# Design review: a minibinder against RsfS

The target is ribosomal silencing factor RsfS from Gammaproteobacteria.

Target sequence: MNSEQLLELVTTALEDIKAQNIRTIDVRGKTTLADYMVIASGTSGRHVQSAAESVALEAKKAGIQPLGVEGQESQEWVLVDLNDVIVHVMLPETRDFYNLEKLWLAEEAADTEKAAPEDPSLERVRRLRG

Starting binder sequence: SPPFRIPLYMFRRAVKNALKAGDIEAAVRVLEPMAKFEKYMSPEDRKRFRELMERLKEAEGNPEKQKELLKELVELIEKMMQ

This is the structural model for those sequences.
Amino acid sequence: MNSEQLLELVTTALEDIKAQNIRTIDVRGKTTLADYMVIASGTSGRHVQSAAESVALEAKKAGIQPLGVEGQESQEWVLVDLNDVIVHVMLPETRDFYNLEKLWLAEEAADTEKAAPEDPSLERVRRLRG
Amino acid sequence: SPPFRIPLYMFRRAVKNALKAGDIEAAVRVLEPMAKFEKYMSPEDRKRFRELMERLKEAEGNPEKQKELLKELVELIEKMMQ
């Protein structure tokens, strides 16, 4: 399965479970991380968890074992690493706070690298900050 | 808890991939956003991270030294993920 086929499998799984604001980012030539990043939102912590599980399950059915799954218990943000495609499912507030497109791709770094959390998500950021 | 493990996972993955590709500059560049997460590090880990980043900048033009420092950064990230 090539990375474009894997991307379609991932986006279909997310669409089927009604994840919101699904964004695909072609990162080939911009980072060595993967070919694609897929970022989607869940409407609740359980939805975030279920959407990530659906992606991992559909990949396994297609013979692709995740290299890693992180944050399964958090209900705010789950990562599914499928090697060529890295999938993030997040609550909207968590997604806005981390702004992964600016964090990893740097092309839009015009917002002054002050991606510091300044907002209602500060409590979650505090736990992350230590 | 806030999933600071996920940013750490991503940084580790990106550095390891860049090192495997032999692209030291990409590995250094991918670590720049990690500074935004210093607040989440323990004081000891933050001090070590800043030291390694400074030594990495000082080692510009010395890819063997930069590679060594990047491996130390991966080890630090793995410690923080424990």
């Amino acid at each position: 399965m090539n990375s474009e086929q894997l991307l379609e499998l991932v986006t279909t799984a997310l669409e089927d479970i009604k994840a919101q604001n699904i964004r695909t980012i072609d990162v080939r030539g911009k980072t060595t991380l993967a070919d694609y990043m897929v970022i989607a939102s869940g409407t609740s912590g359980r939805h975030v968890q279920s959407a990530a599980e659906s992606v991992a399950l559909e990949a396994k059915k297609a013979g692709i074992q995740p290299l890693g799954v992180e944050g399964q218990e958090s209900q705010e943000w789950v990562l599914v690493d499928l090697n060529d495609v890295i999938v993030h499912v997040m609550l909207p507030e968590t997604r806005d706070f981390y702004n992964l497109e600016k964090l990893w791709l740097a092309e839009e770094a015009a917002d002054t690298e002050k991606a510091a959390p300044e907002d209602p998500s500060l409590e979650r950021v505090r736990r992350l900050r230590g | 808890s806030p999933p600071f493990r996920i940013p750490l996972y991503m940084f580790r993955r990106a550095v390891k991939n860049a090192l495997k590709a032999g692209d030291i500059e990409a590995a250094v560049r991918v670590l720049e956003p990690m500074a935004k997460f210093e607040k989440y590090m323990s004081p000891e880990d933050r001090k070590r991270f800043r030291e390694l980043m400074e030594r990495l900048k000082e080692a510009e033009g010395n890819p063997e030294k930069q590679k060594e420092l990047l491996k130390e950064l991966v080890e630090l990230i793995e410690k923080m993920m424990q």

All structures and binding effects described here are computed predictions, not laboratory measurements.

## 1. Met10Tyr

The computed result for Met10Tyr is weaker binding to the target. Met10, on the binder's first helix, lies among target residues Leu33, Leu79, Ile86, His88 and Trp104. Tyrosine keeps Leu33 and Trp104 and reaches the target's Met37, but loses the strand residues Leu79, Ile86 and His88 as the binder shifts. A rigid ring probably cannot follow methionine's path into this pocket. The starting design remains the running best.

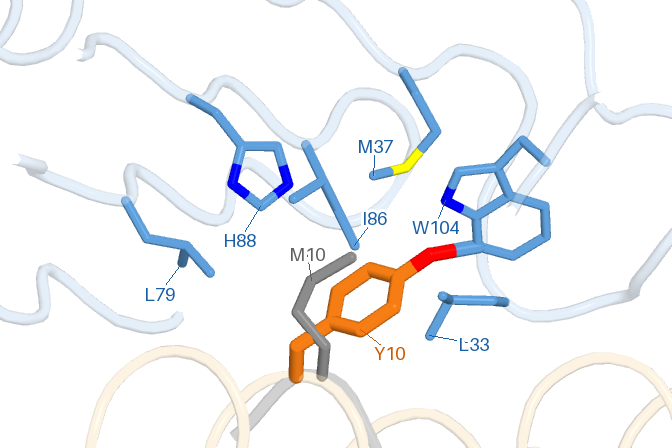
Met10Tyr, with the old side chain in gray, the new one in orange, and target residues including Leu33, Met37, Leu79 and Trp104 in blue. In every panel, a dashed line is a polar contact in that particular model; some don't hold up in repeat predictions, and the text doesn't count them.

## 2. Pro3Ala

Should Pro3Ala be made, recognition of the target is predicted to stay about the same. Near the start of the first helix, proline rests against target Trp77. Alanine meets target Tyr98 instead, while binder Pro2 picks up the target's Ser74 and Glu76. These exchanges may offset one another, and the mutation is not kept.

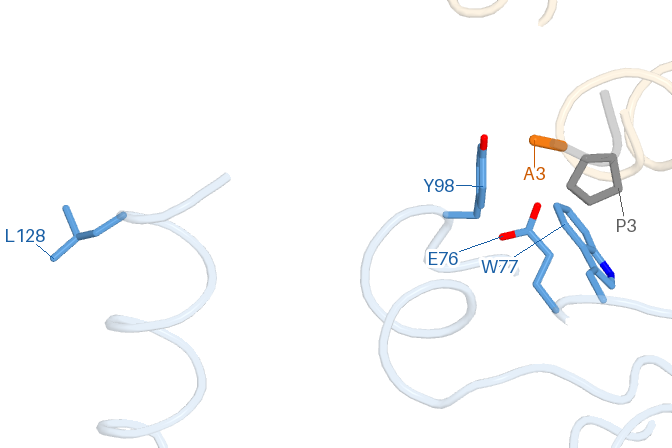
Pro3Ala beside target Glu76, Trp77 and Tyr98.

## 3. Pro7Leu

With Pro7Leu, the modelled association with the target improves. Both side chains touch target Trp77, but the binder repositions: its Pro3 gains target Tyr98 and its Ala18 gains target Thr32, while its Ile6 and Met10 lose target Val78 and Ile86, respectively. Leucine offers more hydrophobic surface and restores the backbone amide hydrogen that proline lacks, so a better-seated or more regular helix may be responsible. Pro7Leu is carried forward.

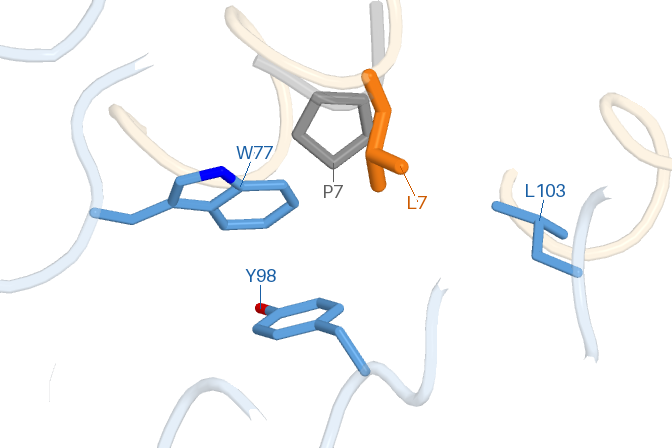
Pro7Leu with target Trp77, Tyr98 and Leu103.

## 4. Ile6Leu

With the running best as the baseline, Ile6Leu leaves predicted affinity about level. Either isomer lies across Glu70, Trp77 and Leu79 on the target's strands, and binder Met10 adds a contact with Trp77 in the variant. This surface appears to accept either branching pattern in an aliphatic side chain of this size. Ile6 stays.

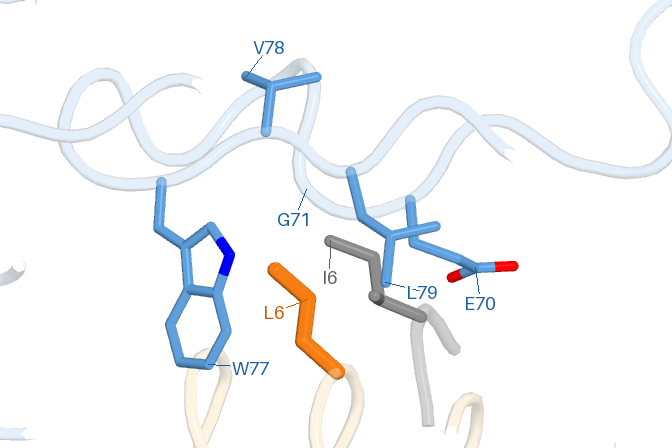
Ile6Leu against target Glu70, Trp77 and Leu79.

## 5. Ala14Ile

For Ala14Ile, the computation gives tighter binding. This first-helix position keeps its backbone hydrogen bond to target Thr32 and its contact with target Leu33, and now reaches target Trp104. Binder Met10 also gains target Trp77. The larger side chain plausibly fills space that alanine leaves open, extending the hydrophobic cluster around Met10. Ala14Ile joins Pro7Leu in the running best.

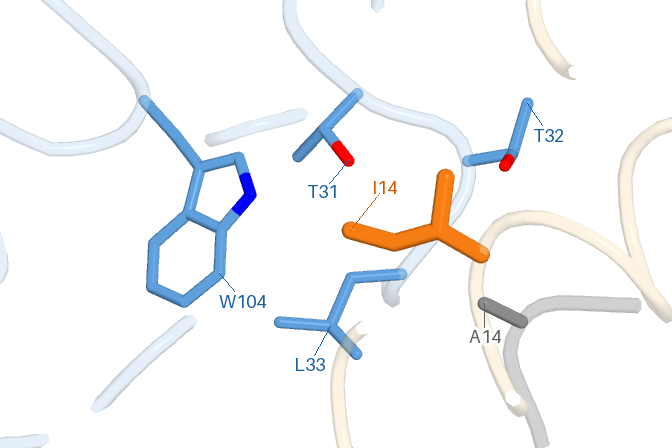
Ala14Ile among target Thr32, Leu33 and Trp104.

## 6. Ile6Thr

Should Ile6Thr be made, recognition of the target is expected to deteriorate. Threonine still touches target Trp77 and Leu79 but gives up target Glu70, against which binder Arg5 now leans as the binder moves. A smaller, more polar side chain probably covers this largely hydrophobic patch less well. The running best is unchanged.

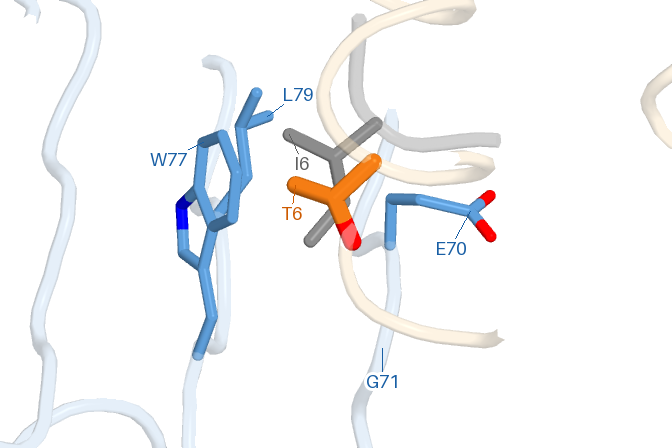
Ile6Thr near target Glu70, Trp77 and Leu79.

## 7. Met10Pro

With Met10Pro, the predicted association deteriorates sharply. Proline touches only target Leu79 and Ile86, abandoning Leu33, Trp77, His88 and Trp104. The binder shifts, losing the hydrogen bonds from its Arg13 to the backbone of target Asn83 and from its Ile14 backbone to target Thr32. New contacts, such as binder Tyr40 with target Tyr98, do not compensate. Proline likely both underfills the pocket and distorts the helix, and Met10 is retained.

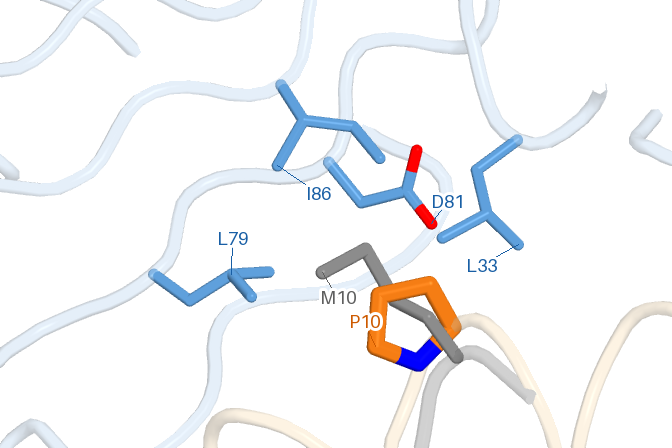
Met10Pro with target Leu33, Leu79 and Ile86, the old binder superimposed on the new pose.

## 8. Ile6Phe

Relative to the running best, Ile6Phe greatly lowers predicted affinity. The variant cannot be placed reliably on the target, so its contacts are unknown. One inference is that the space isoleucine occupies over target Glu70, Trp77 and Leu79 is too tight for an aromatic ring. The mutation is dropped.

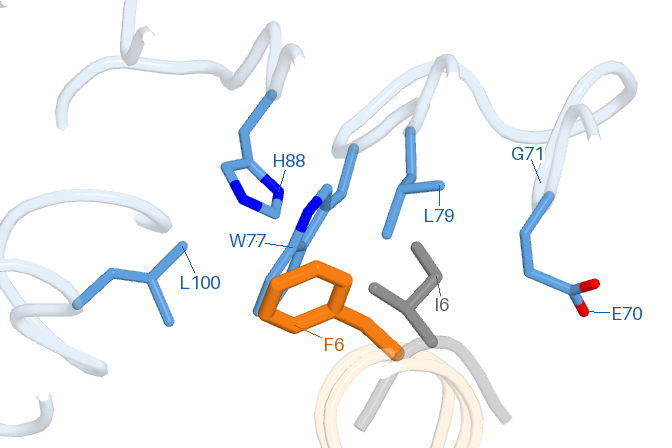
Ile6Phe with target Glu70, Trp77, Leu79 and His88.

## 9. Ala18Glu

Weaker binding is computed for Ala18Glu. Further along the first helix, alanine's nonpolar contact with target Thr32 becomes a hydrogen bond from glutamate, while binder Ile14 loses its backbone hydrogen bond to the same threonine. Binder Met10 trades target Leu33 and Trp77 for Ile86, although binder Arg13 gains contact with Leu33 and a hydrogen bond to target Asn83. Fitting a long, charged side chain against the Thr32 loop may cost more than the new bonds return. Ala18 stays.

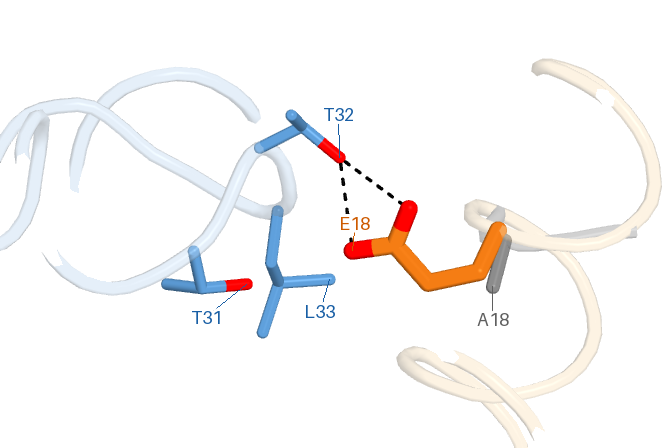
Ala18Glu beside target Thr31, Thr32 and Leu33, the old binder overlaid on the new pose.

## 10. Met10Ile

If Met10Ile is made, recognition of the target is predicted to worsen. Isoleucine holds target Leu79, His88 and Trp104 but misses Leu33 and Trp77. The binder moves, and its Arg13 comes against Leu33. Hydrophobicity alone seems insufficient here, since a shorter chain branched near the backbone spans less of the pocket. The running best stands.

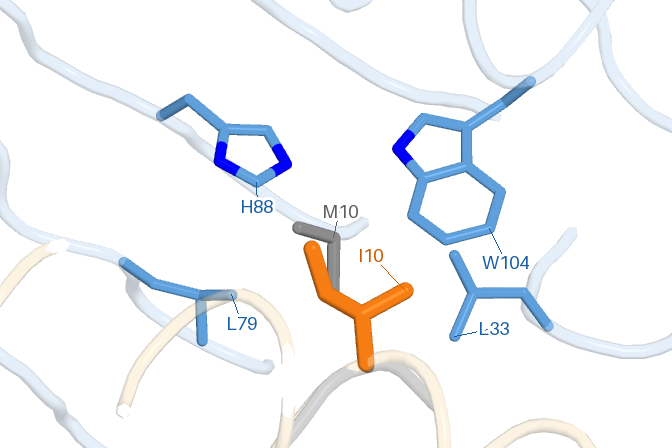
Met10Ile among target Leu33, Leu79, His88 and Trp104, with the old binder aligned to the new pose.

## 11. Arg13Lys

With Arg13Lys, the computed association strengthens. Lysine preserves what arginine does from this first-helix position: a salt bridge to target Asp81 and hydrogen bonds to the backbones of target Leu33 and Asn83. It also lies against Leu33. Its compact charged tip may fit between these loops more comfortably than arginine's broad guanidinium group. Arg13Lys is added to the running best.

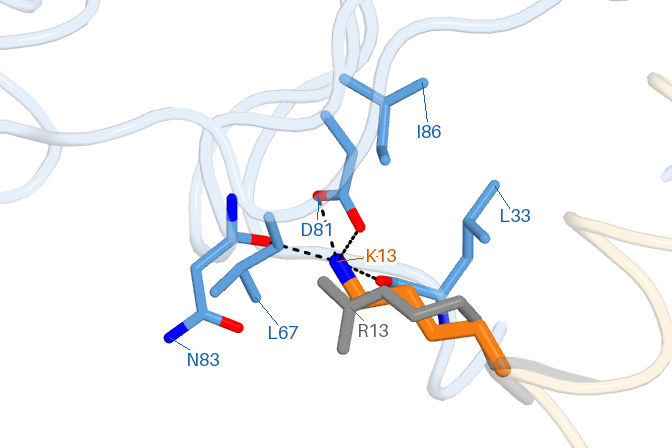
Arg13Lys with target Leu33, Asp81 and Asn83.

## 12. Met10Lys

Against the running best, Met10Lys lowers expected affinity steeply, and no trustworthy bound arrangement emerges. Lysine resembles methionine in length and flexibility, but would bring a charge among target Leu33, Trp77, Leu79, His88 and Trp104. Burying that charge without an acidic partner is the likely penalty. The variant is set aside.

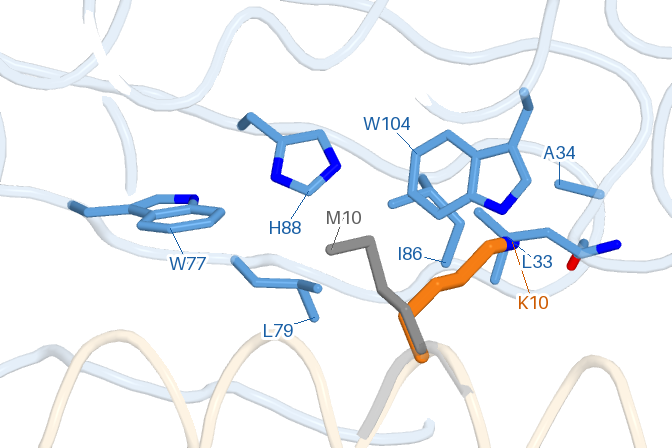
Met10Lys laid onto the earlier design's pose, among target Leu33, Trp77, Leu79, His88 and Trp104.

## 13. Pro3Ala

Computed on the current running best, Pro3Ala gives essentially unaltered binding. Alanine keeps proline's contacts with target Trp77 and Tyr98, while binder Leu7 loses a contact it has by now formed with Tyr98. As in the earlier background, the proline ring appears dispensable, but replacing it brings no advantage. Pro3 stays.

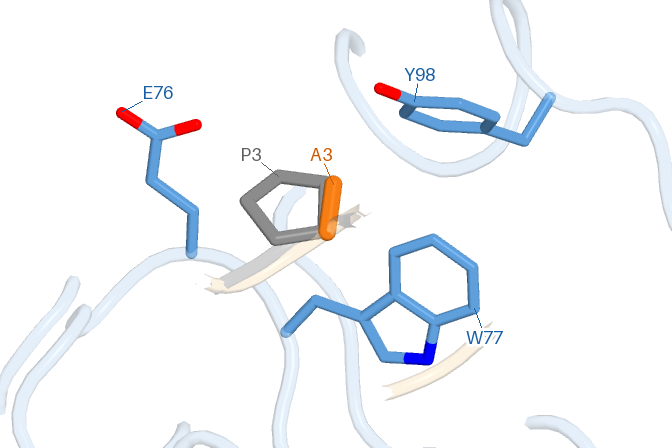
Pro3Ala next to target Glu76, Trp77 and Tyr98.

## 14. Lys13His

Should Lys13His be made, predicted recognition deteriorates severely. The binder's placement becomes too uncertain to assign contacts. Histidine is shorter than lysine or arginine and mostly uncharged at neutral pH, so it probably cannot pair with target Asp81 while reaching the backbones of target Leu33 and Asn83. Lys13 is retained.

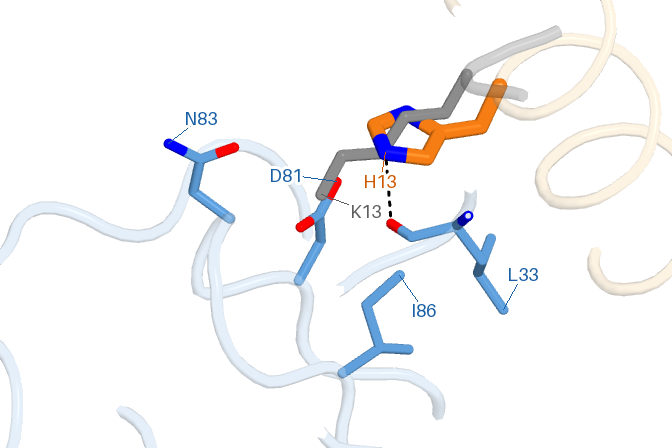
Lys13His near target Leu33, Asp81, Asn83 and Ile86.

## 15. Met10Leu

With Met10Leu, the modelled association weakens. Leucine retains target Leu33, Leu79, His88 and Trp104 but loses Trp77. Binder Lys13 gains target Ile86 and forfeits its hydrogen bonds to the backbones of target Leu33 and Asn83. Even this conservative exchange seems to change the fit enough to disturb the polar contacts one helical turn away. It is not kept.

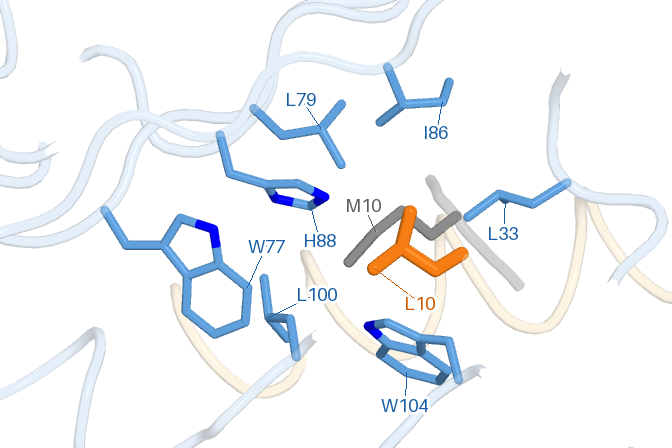
Met10Leu surrounded by target Leu33, Trp77, Leu79, His88 and Trp104.

## 16. Met10Phe

Compared with the running best, Met10Phe lowers predicted affinity by a wide margin. Like tyrosine, phenylalanine touches target Leu33, Met37 and Trp104, here giving up Trp77, Leu79 and His88. The binder shifts, its Lys13 loses the hydrogen bonds to the target backbone, and its Pro2 leaves target Ser74. An aromatic ring again appears unable to settle against the target's strands, and methionine stays.

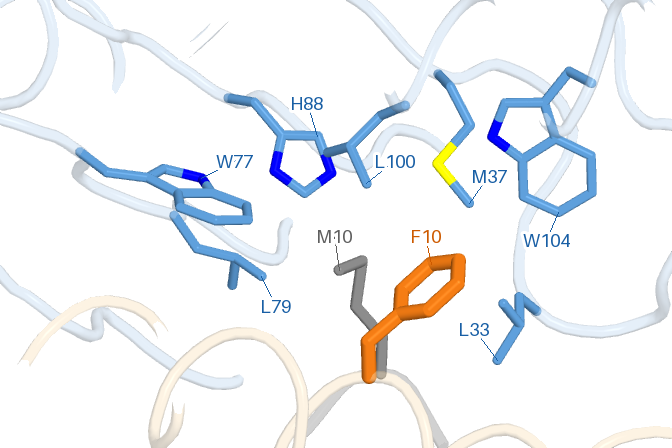
Met10Phe with target Leu33, Met37, Trp77, Leu79 and Trp104.

## The best design and what the target favors

The best design overall is Pro7Leu+Arg13Lys+Ala14Ile. It is predicted to bind far better than the starting design, and its interface is modelled with confidence.

Final binder sequence: SPPFRILLYMFRKIVKNALKAGDIEAAVRVLEPMAKFEKYMSPEDRKRFRELMERLKEAEGNPEKQKELLKELVELIEKMMQ

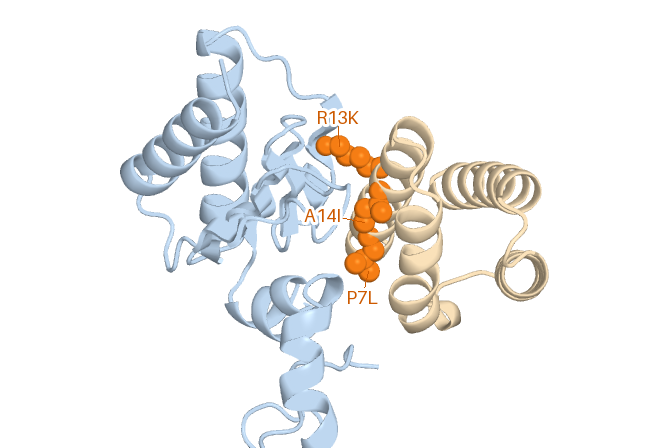
The final complex, with the target in pale blue, the binder in pale orange, and the side chains changed by Pro7Leu+Arg13Lys+Ala14Ile as orange spheres.

The predictions favor a first helix with a hydrophobic face centered on Met10, whose flexible, unbranched, uncharged side chain spans target Leu33, Trp77, Leu79, His88 and Trp104. Around it they favor medium-sized aliphatic residues: isoleucine or leucine at binder position 6, leucine at 7 against Trp77, and isoleucine at 14 reaching Trp104. Position 13 does best with a long, positively charged side chain, lysine ahead of arginine, to engage target Asp81 and the nearby loop backbones. Position 3 accepts proline or alanine.

Other modelled contacts are untested by mutation. Binder Arg5 forms a salt bridge with target Glu70, binder Tyr9 and Asn17 hydrogen-bond to target Asp81 and the Thr32 backbone, and the binder's second helix sets Pro33 and Phe37 against target Leu103, with Phe37 also touching target Tyr98.

The predictions argue against aromatic, branched, charged or proline replacements for binder Met10, threonine or phenylalanine at position 6, histidine at 13, and glutamate in place of the small alanine at 18.